# Editing a minibinder against 7,8-dihydroneopterin aldolase

The target is 7,8-dihydroneopterin aldolase from Lactobacillales.

Target sequence: MGKIKLNNMQFHTYNGVLVEEKKIGQRIQIDVEIQYPIETQVHDDDLTTTISYADVYDDVANFVNEFNFNLIESVANGLLQLLLAKYPMAEAMTVRIRKVGVPIAGIFDNMEIEVSGVNQHDTK

Starting minibinder: SEEKEKKRKEYLETLKNLIKMVIRDAEKIIEILENDEDDLEKIEELASQISGAILAMIVVMKLLAQ

Computed backbone of the complex, before any changes:
Amino acid sequence: MGKIKLNNMQFHTYNGVLVEEKKIGQRIQIDVEIQYPIETQVHDDDLTTTISYADVYDDVANFVNEFNFNLIESVANGLLQLLLAKYPMAEAMTVRIRKVGVPIAGIFDNMEIEVSGVNQHDTK
Amino acid sequence: SEEKEKKRKEYLETLKNLIKMVIRDAEKIIEILENDEDDLEKIEELASQISGAILAMIVVMKLLAQ
Repeated sequence: MGKIKLNNMQFHTYNGVLVEEKKIGQRIQIDVEIQYPIETQVHDDDLTTTISYADVYDDVANFVNEFNFNLIESVANGLLQLLLAKYPMAEAMTVRIRKVGVPIAGIFDNMEIEVSGVNQHDTK
Repeated sequence: SEEKEKKRKEYLETLKNLIKMVIRDAEKIIEILENDEDDLEKIEELASQISGAILAMIVVMKLLAQ
């Protein structure tokens, strides 16, 4: 079982519950991991036998730009379900989203939400 | 425009898969309740998956409208 990873995709959004988040915006960072059987499915140097990371990047960018959210948990869950639905040939997906520069008094670099899911095969 | 039409077909197929996921999860909730199972944690998990799928459907519909 192989993995296709898109690491640290960066976006600037104007969403959130705080007025400053809506006015100034905030930077989020997104990781996507795709469990895909590269070693058994990819052959003949053929792009149609793999999952295009460029297409996945576009999906993430379009989702983030079109989705009006208050909570990054909603972004993570919605994006996860989108990717599972669009790429049914993938065994599983993991989505990680980080807020950078959270306006909370504390000692940490960022906060991160991680959600994971599996594609169900049609067995019935 | 041929590329645009292919993307629209992909969005429509994605929308169908999202709807199927919602139906599947809702049927699982009903099954839990019909078996007199009080597994509220599992029901909440399924409801969360449905919520995510509905949010994704809304985004896909916006992309189709473009």

Every structure here is computed rather than measured, and so is every effect on binding, which reflects a model's judgment of the interface.

## Design 1: Leu55Gln and Val59Leu

The Leu55Gln, Val59Leu variant is predicted to associate with the target less readily than the starting sequence, which remains the working design. On the binder's second helix, Leu55 rests against target Phe67 and Ser74, while glutamine meets Phe67 and Phe69. Leu59 keeps valine's contacts with target Phe63 and Phe67 and adds Glu66. However, binder Leu63 leaves target Asn62, and binder Gln66 loses its hydrogen bond to target Glu66. Either substitution may have unsettled this end of the helix.

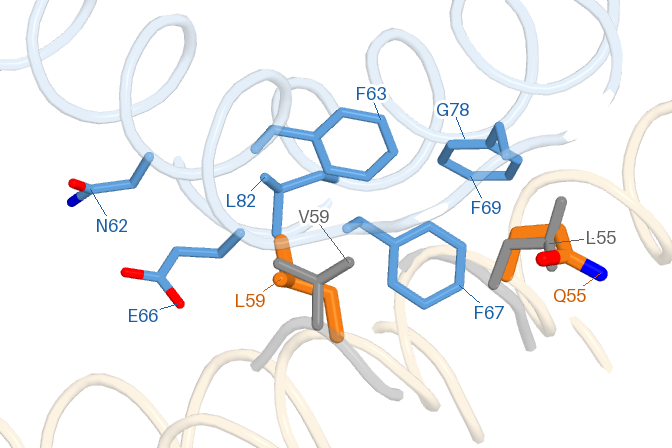
Leu55Gln and Val59Leu near target Phe63, Glu66, Phe67 and Phe69, with old side chains in gray, new ones in orange and target residues in blue. The close-ups each come from a single predicted structure, whose polar contacts are dashed; the description keeps to bonds found in a majority of the models.

## Design 2: Gly52Thr

Carrying Gly52Thr, the binder forms a weaker predicted interaction than the working design. Gly52, on the second helix, only grazes target Asn77, Gly78 and Gln81. Threonine presses against Asn77 and Gln81, but hydrogen bonds from binder Lys28 to target Gln120 and from binder Ser48 to target Asn77 disappear, as does binder Leu55's contact with target Ser74. Glycine, lacking a side chain, probably lets the helices sit closer.

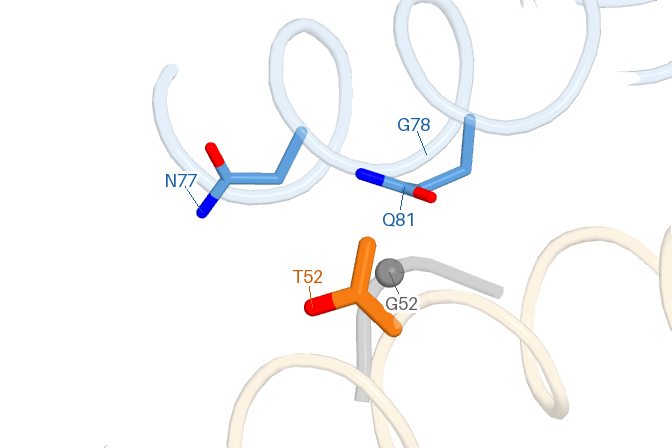
Gly52Thr opposite target Asn77, Gly78 and Gln81.

## Design 3: Ala53Asp and Leu55Ser

The calculations indicate that Ala53Asp with Leu55Ser is roughly neutral toward complex formation, so neither is kept. On the second helix, Asp53 leans on target Gln81, which alanine only brushes. Ser55 retains target Phe67 but loses Ser74, and binder Ser48's backbone hydrogen bond to target Asn77 goes too. In this pairing, at least, position 55 can do without leucine.

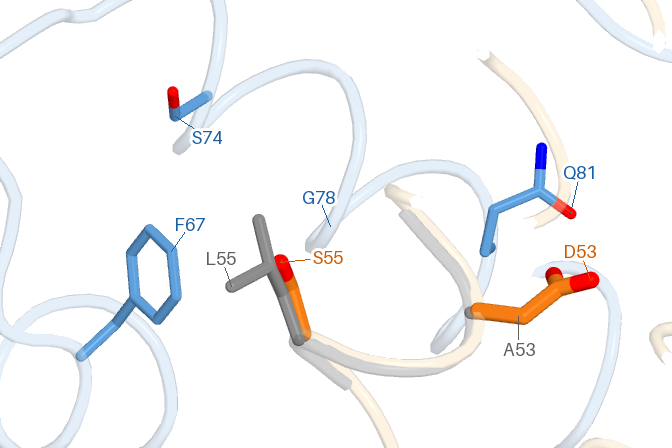
Ala53Asp and Leu55Ser with target Phe67, Ser74, Gly78 and Gln81.

## Design 4: Leu18Phe and Arg24Glu

Under Leu18Phe and Arg24Glu, predicted affinity drops sharply. In the working design's first helix, Leu18 lies against target Gln81 and Ala85, and Arg24 against target Gln120. The variant cannot be placed reliably, so its contacts are unknown. The larger ring, the reversed charge or both could be responsible.

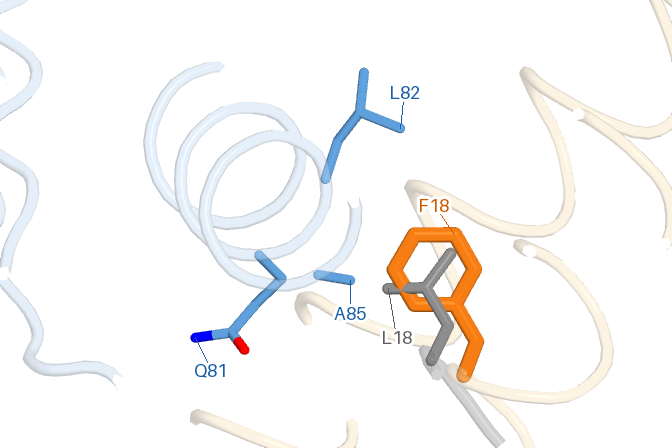
Leu18Phe beside target Gln81, Leu82 and Ala85.

## Design 5: Arg24Gln and Ala56Val

The Arg24Gln, Ala56Val variant is expected to associate far less readily than the working design, and it yields no trustworthy bound structure. Glutamine removes a positive charge beside target Gln120. Ala56, on the second helix, sets its methyl group against target Leu82, where branched valine may not fit, although the two effects cannot be separated.

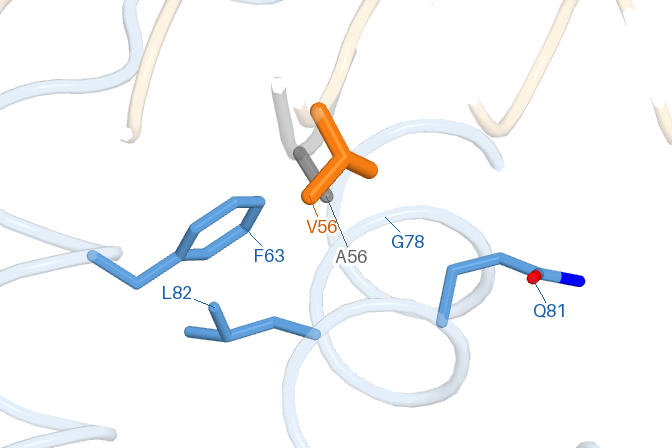
Ala56Val among target Phe63, Gly78, Gln81 and Leu82.

## Design 6: Lys7Met

With Lys7Met, the modelled interaction about matches that of the working design, which stays unchanged. Lys7, early in the first helix, just reaches target Asp58, and methionine makes no lasting contact. The opposite charges seem to contribute little at this edge.

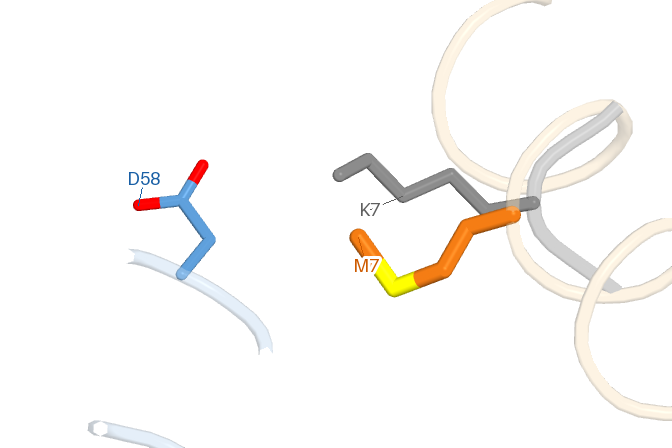
Lys7Met near target Asp58.

## Design 7: Ala56Trp

The calculations indicate that Ala56Trp strongly disfavors complex formation. Alanine fits against target Leu82, whereas the tryptophan variant has no dependable binding position. This time the substitution stands alone, and the likely explanation is that the gap between binder and target is much too narrow for an indole ring.

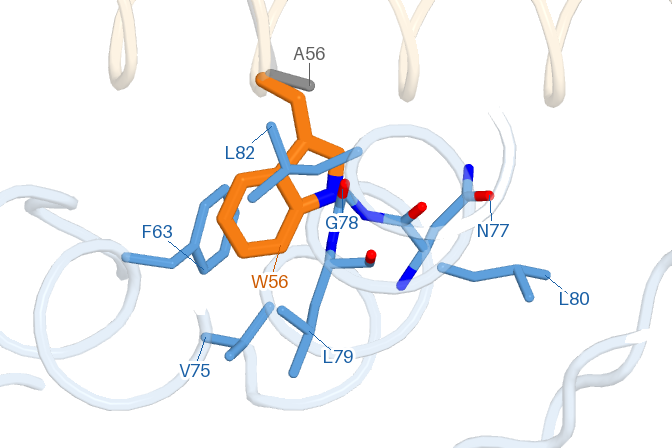
Ala56Trp laid onto the working design's pose, with target Phe63, Gly78, Leu79 and Leu82 among the residues drawn.

## Design 8: Met61Leu

Under Met61Leu, computed affinity holds about steady, and methionine stays. Neither side chain keeps in touch with the target from this second-helix position, so exchanging one hydrophobic residue for another presumably leaves the interface alone.

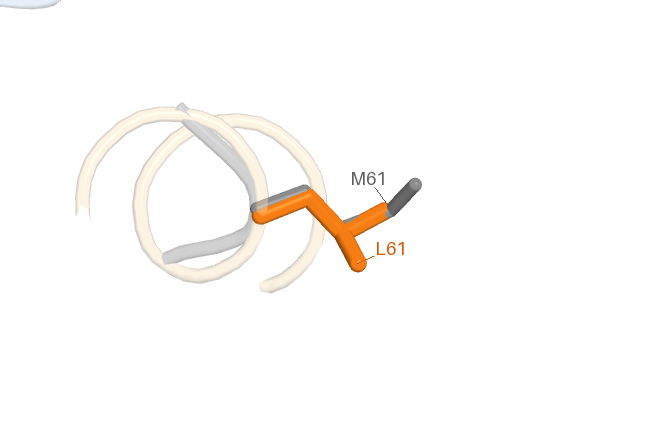
Met61Leu, with no target residue close enough to draw.

## Design 9: Gly52Glu and Lys62Thr

The Gly52Glu, Lys62Thr variant is predicted to associate much less readily than the working design, and its placement is uncertain. Beforehand, binder Gly52 skims target Asn77, Gly78 and Gln81, and binder Lys62, late in the second helix, skims target Glu66. Crowding by glutamate would agree with Gly52Thr, but Lys62Thr may share the blame.

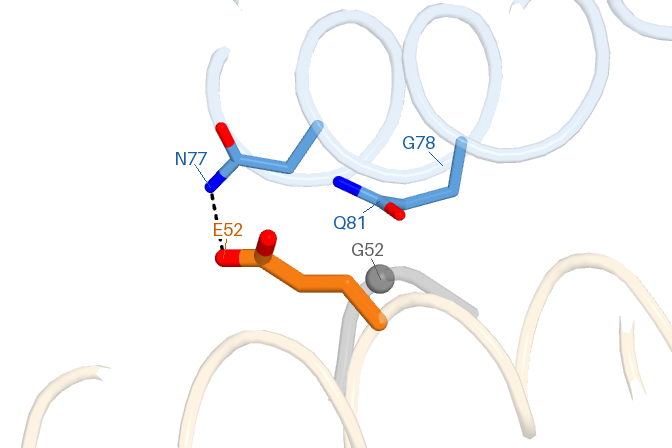
Gly52Glu facing target Asn77, Gly78 and Gln81.

## Design 10: Arg24Tyr

Carrying Arg24Tyr, the binder is predicted to hold the target about as well as the working design, so arginine remains. Tyrosine preserves the contact with target Gln120 and extends to Thr123, while binder Lys28 loses its hydrogen bond to target Gln120. A positive charge at position 24 appears dispensable.

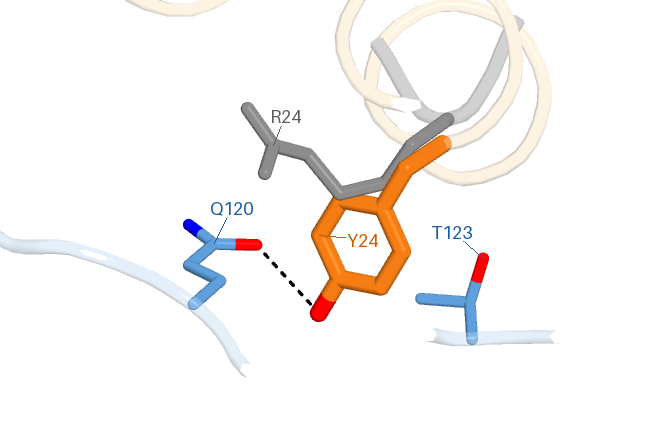
Arg24Tyr alongside target Gln120 and Thr123.

## Design 11: Ser48Gln and Val59Ile

In the calculations, Ser48Gln with Val59Ile has little effect on complex formation, and the pair is not adopted. Position 48, on the second helix, still bonds to target Asn77 through its backbone, which needs no particular side chain. Ile59, branched and hydrophobic like valine, stays on target Phe63 and Phe67 and also reaches Glu66.

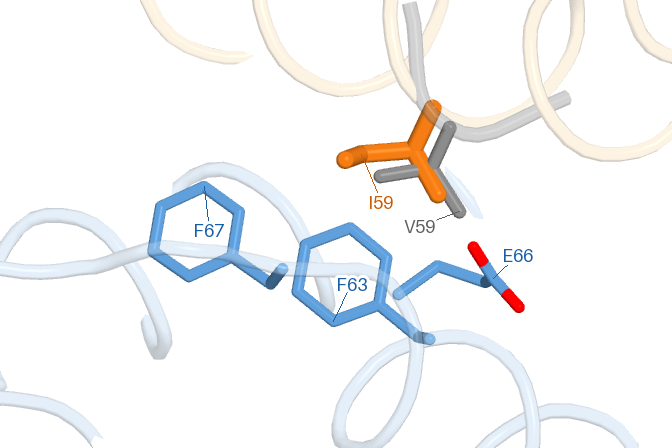
Val59Ile next to target Phe63, Glu66 and Phe67.

## Design 12: Leu18Glu and Leu55Gly

Under Leu18Glu and Leu55Gly, expected affinity falls steeply, and no credible complex emerges. Glutamate puts a charge where Leu18 covers target Gln81 and Ala85. Glycine removes the side chain that meets target Phe67 and Ser74, and it also tends to destabilize helices. Either could account for the loss.

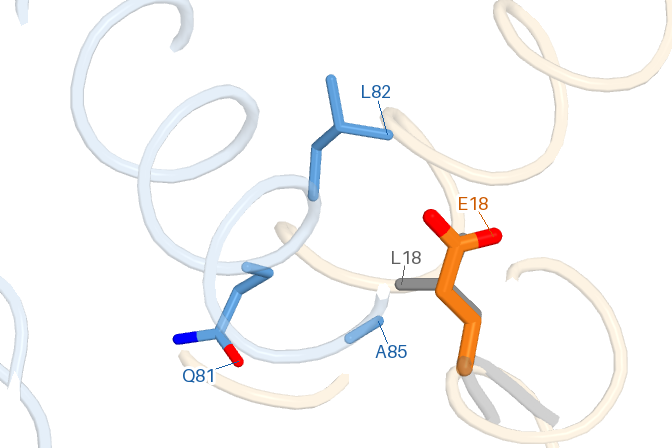
Leu18Glu with target Gln81, Leu82 and Ala85.

## Design 13: Ala56Phe and Gln66His

The Ala56Phe, Gln66His variant is modelled as associating far less readily than the working design, with no reliable arrangement on the target. Phenylalanine adds bulk where alanine meets target Leu82, and histidine replaces the terminal glutamine that hydrogen bonds to target Glu66. Ala56Trp makes crowding a plausible cause, though histidine's part is not isolated.

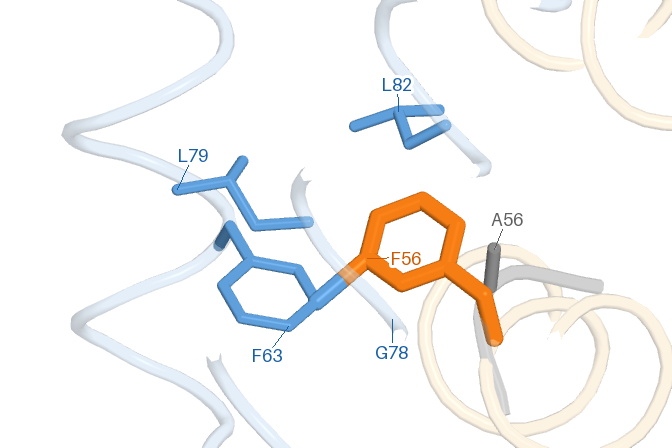
Ala56Phe amid target Phe63, Gly78, Leu79 and Leu82.

## Design 14: Gln49Ala and Ile58Glu

Carrying Gln49Ala and Ile58Glu, the binder forms a stronger predicted interaction, and this becomes the working design. The contacts do not explain the gain: position 49 only brushes target Gln81 before and after, and position 58 has no consistent partner on the target. Alanine may steady the second helix, or glutamate may suit an exposed site better than isoleucine, but neither can be credited alone.

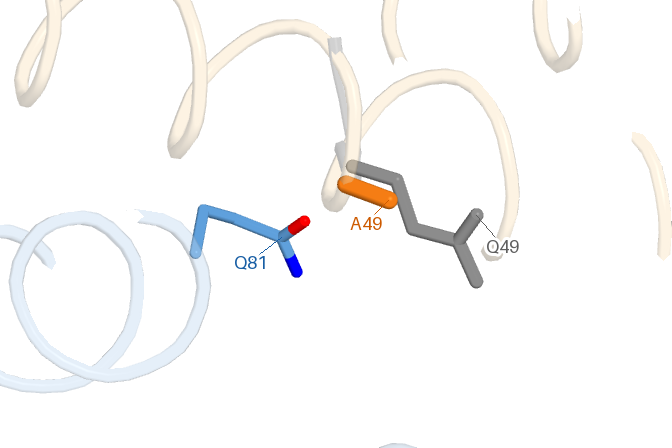
Gln49Ala near target Gln81.

## Design 15: Met21Phe

The calculations find Met21Phe about neutral toward complex formation relative to the new working design, which keeps methionine. From the first helix, Met21 touches target Gln81, Leu84 and Ala85. Phenylalanine retains Leu84 and Ala85 but leaves Gln81, suggesting that this patch accepts more than one hydrophobic shape.

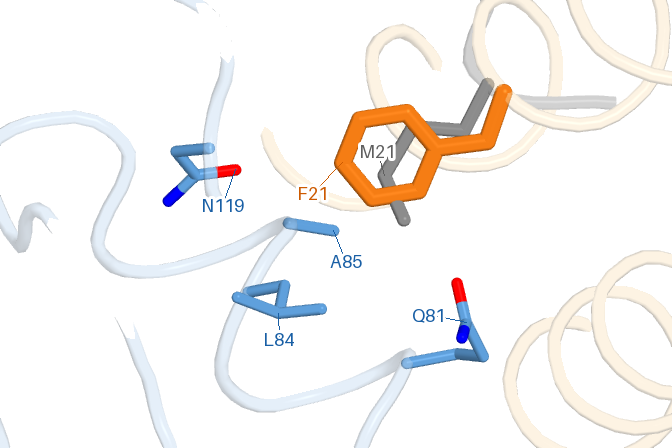
Met21Phe with target Gln81, Leu84, Ala85 and Asn119.

## Design 16: Asn17Phe and Ala49Lys

Under Asn17Phe and Ala49Lys, predicted affinity goes down by a wide margin. Asn17, on the first helix, sits against target Ala85 and hydrogen bonds to its backbone. Phenylalanine touches target Ala85 and Pro88, but its ring cannot supply that bond. Lys49, like alanine, hardly meets target Gln81. The missing bond is a reasonable suspect, though the added charge could also matter.

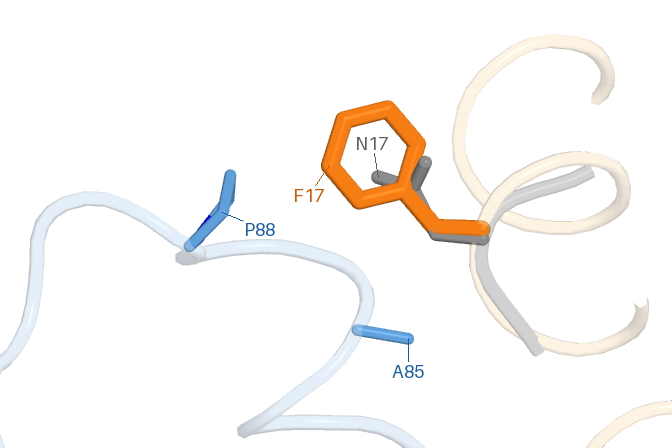
Asn17Phe beside target Ala85 and Pro88.

## Design 17: Ala53Lys

The Ala53Lys variant is expected to associate less readily than the working design. Ala53 now rests on target Gln81, and lysine keeps that contact while adding a hydrogen bond to it. Binder Tyr11 also gains a bond to target Asn62, but binder Met21 loses its contact with target Gln81. The new bonds may not repay the lost packing and the cost of restraining a flexible lysine.

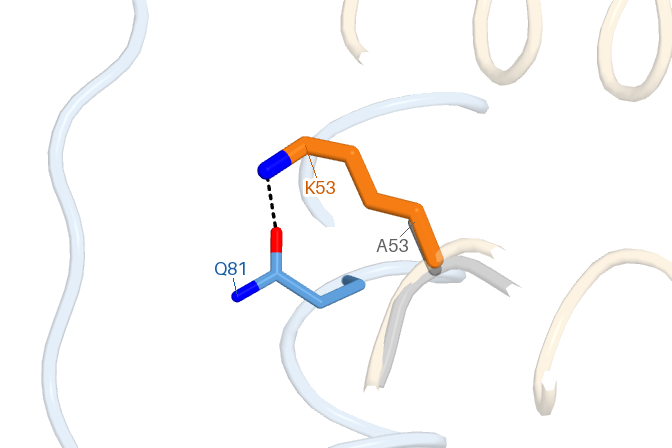
Ala53Lys next to target Gln81.

## Design 18: Leu55Asp

With Leu55Asp, the modelled interaction is stronger, and the substitution joins the working design. Aspartate stays against target Phe67 and gives up leucine's contact with Ser74, while binder Val59 gains one with target Glu66. A shorter side chain may let the helix settle differently. Size alone is an unlikely explanation, since the paired designs with serine or glycine here bring no gain, and the contacts reveal no partner for the negative charge.

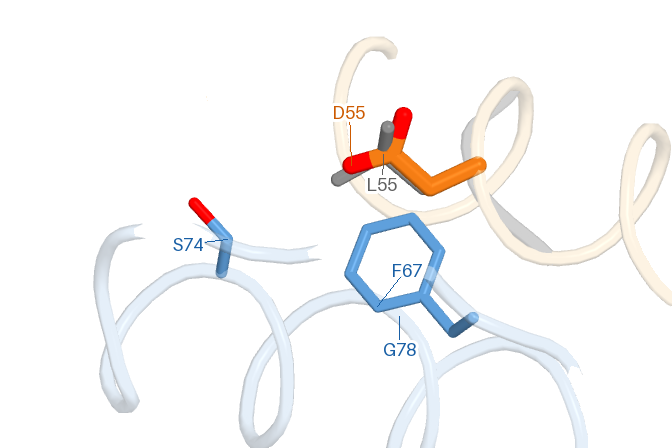
Leu55Asp with target Phe67, Ser74 and Gly78.

## Design 19: Lys6Arg and Ile54Leu

The calculations indicate that Lys6Arg with Ile54Leu leaves complex formation about where it is, so neither is carried forward. These conservative substitutions, on the first and second helices respectively, have no persistent target contact before or after.

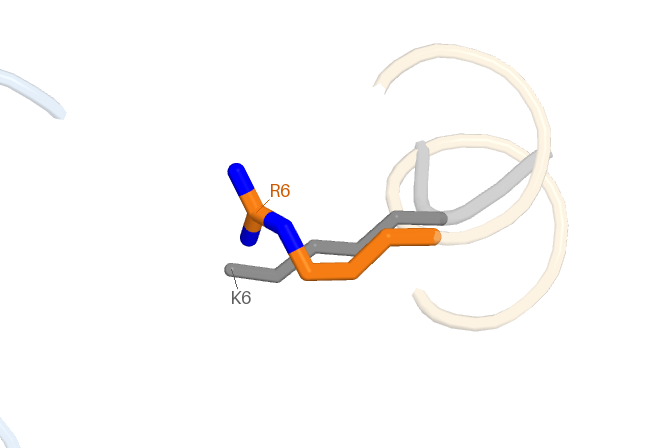
Lys6Arg, with no target residue near enough to show.

## The design with Gln49Ala, Leu55Asp and Ile58Glu

Design 18 is the best overall. It is predicted to bind far better than the starting minibinder, and its interface is modelled with confidence.

Final sequence: SEEKEKKRKEYLETLKNLIKMVIRDAEKIIEILENDEDDLEKIEELASAISGAIDAMEVVMKLLAQ

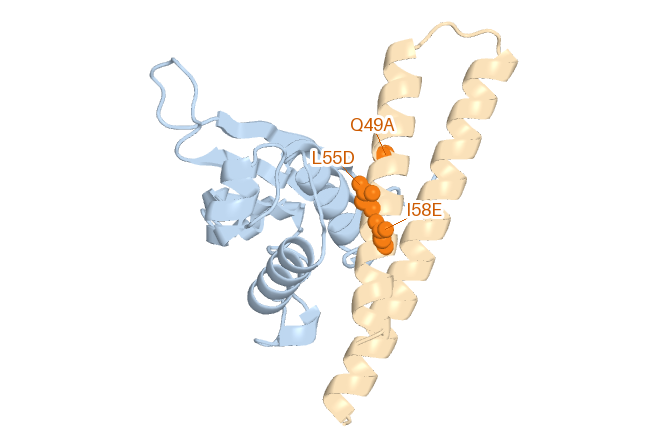
The whole final complex, with the target in pale blue, the binder in pale orange and the Gln49Ala, Leu55Asp and Ile58Glu side chains as orange spheres.

## What this target wants from a binder

The predictions favor a first helix that follows the target from Gln81 to Lys86. Binder Glu10 supplies a negative charge for a salt bridge with target Lys86, and binder Thr14 rests on target Ala85 and Lys86. Binder Asn17 offers a hydrogen bond to the backbone of target Ala85, while the binder's hydrophobic Leu18 and Met21 cover target Gln81 and Ala85. Keeping Asn17 and Leu18 looks prudent, although the evidence comes from paired substitutions. There is more freedom at binder position 21, which accepts phenylalanine, and position 24, which accepts tyrosine beside target Gln120.

In the middle of the second helix, the predictions favor small residues: Gly52 opposite target Gly78, Ala53 against target Gln81 and Ala56 against target Leu82. Beside target Phe67, binder position 55 does better with aspartate than leucine. Position 59 suits valine, and apparently isoleucine, against target Phe63 and Phe67. At the binder's end, Leu63 lies on target Asn62 and Glu66, while binder Lys62 and Gln66 hydrogen bond to target Glu66, the lysine to its backbone. The binder's Ala49 and Glu58 are favored as a pair despite having little or no contact.

The predictions argue most clearly against added bulk at binder positions 52 and 56, and against lysine at 53. On this target, a substitution that gains a contact can still lower predicted affinity, so it is worth checking what the neighboring residues lose.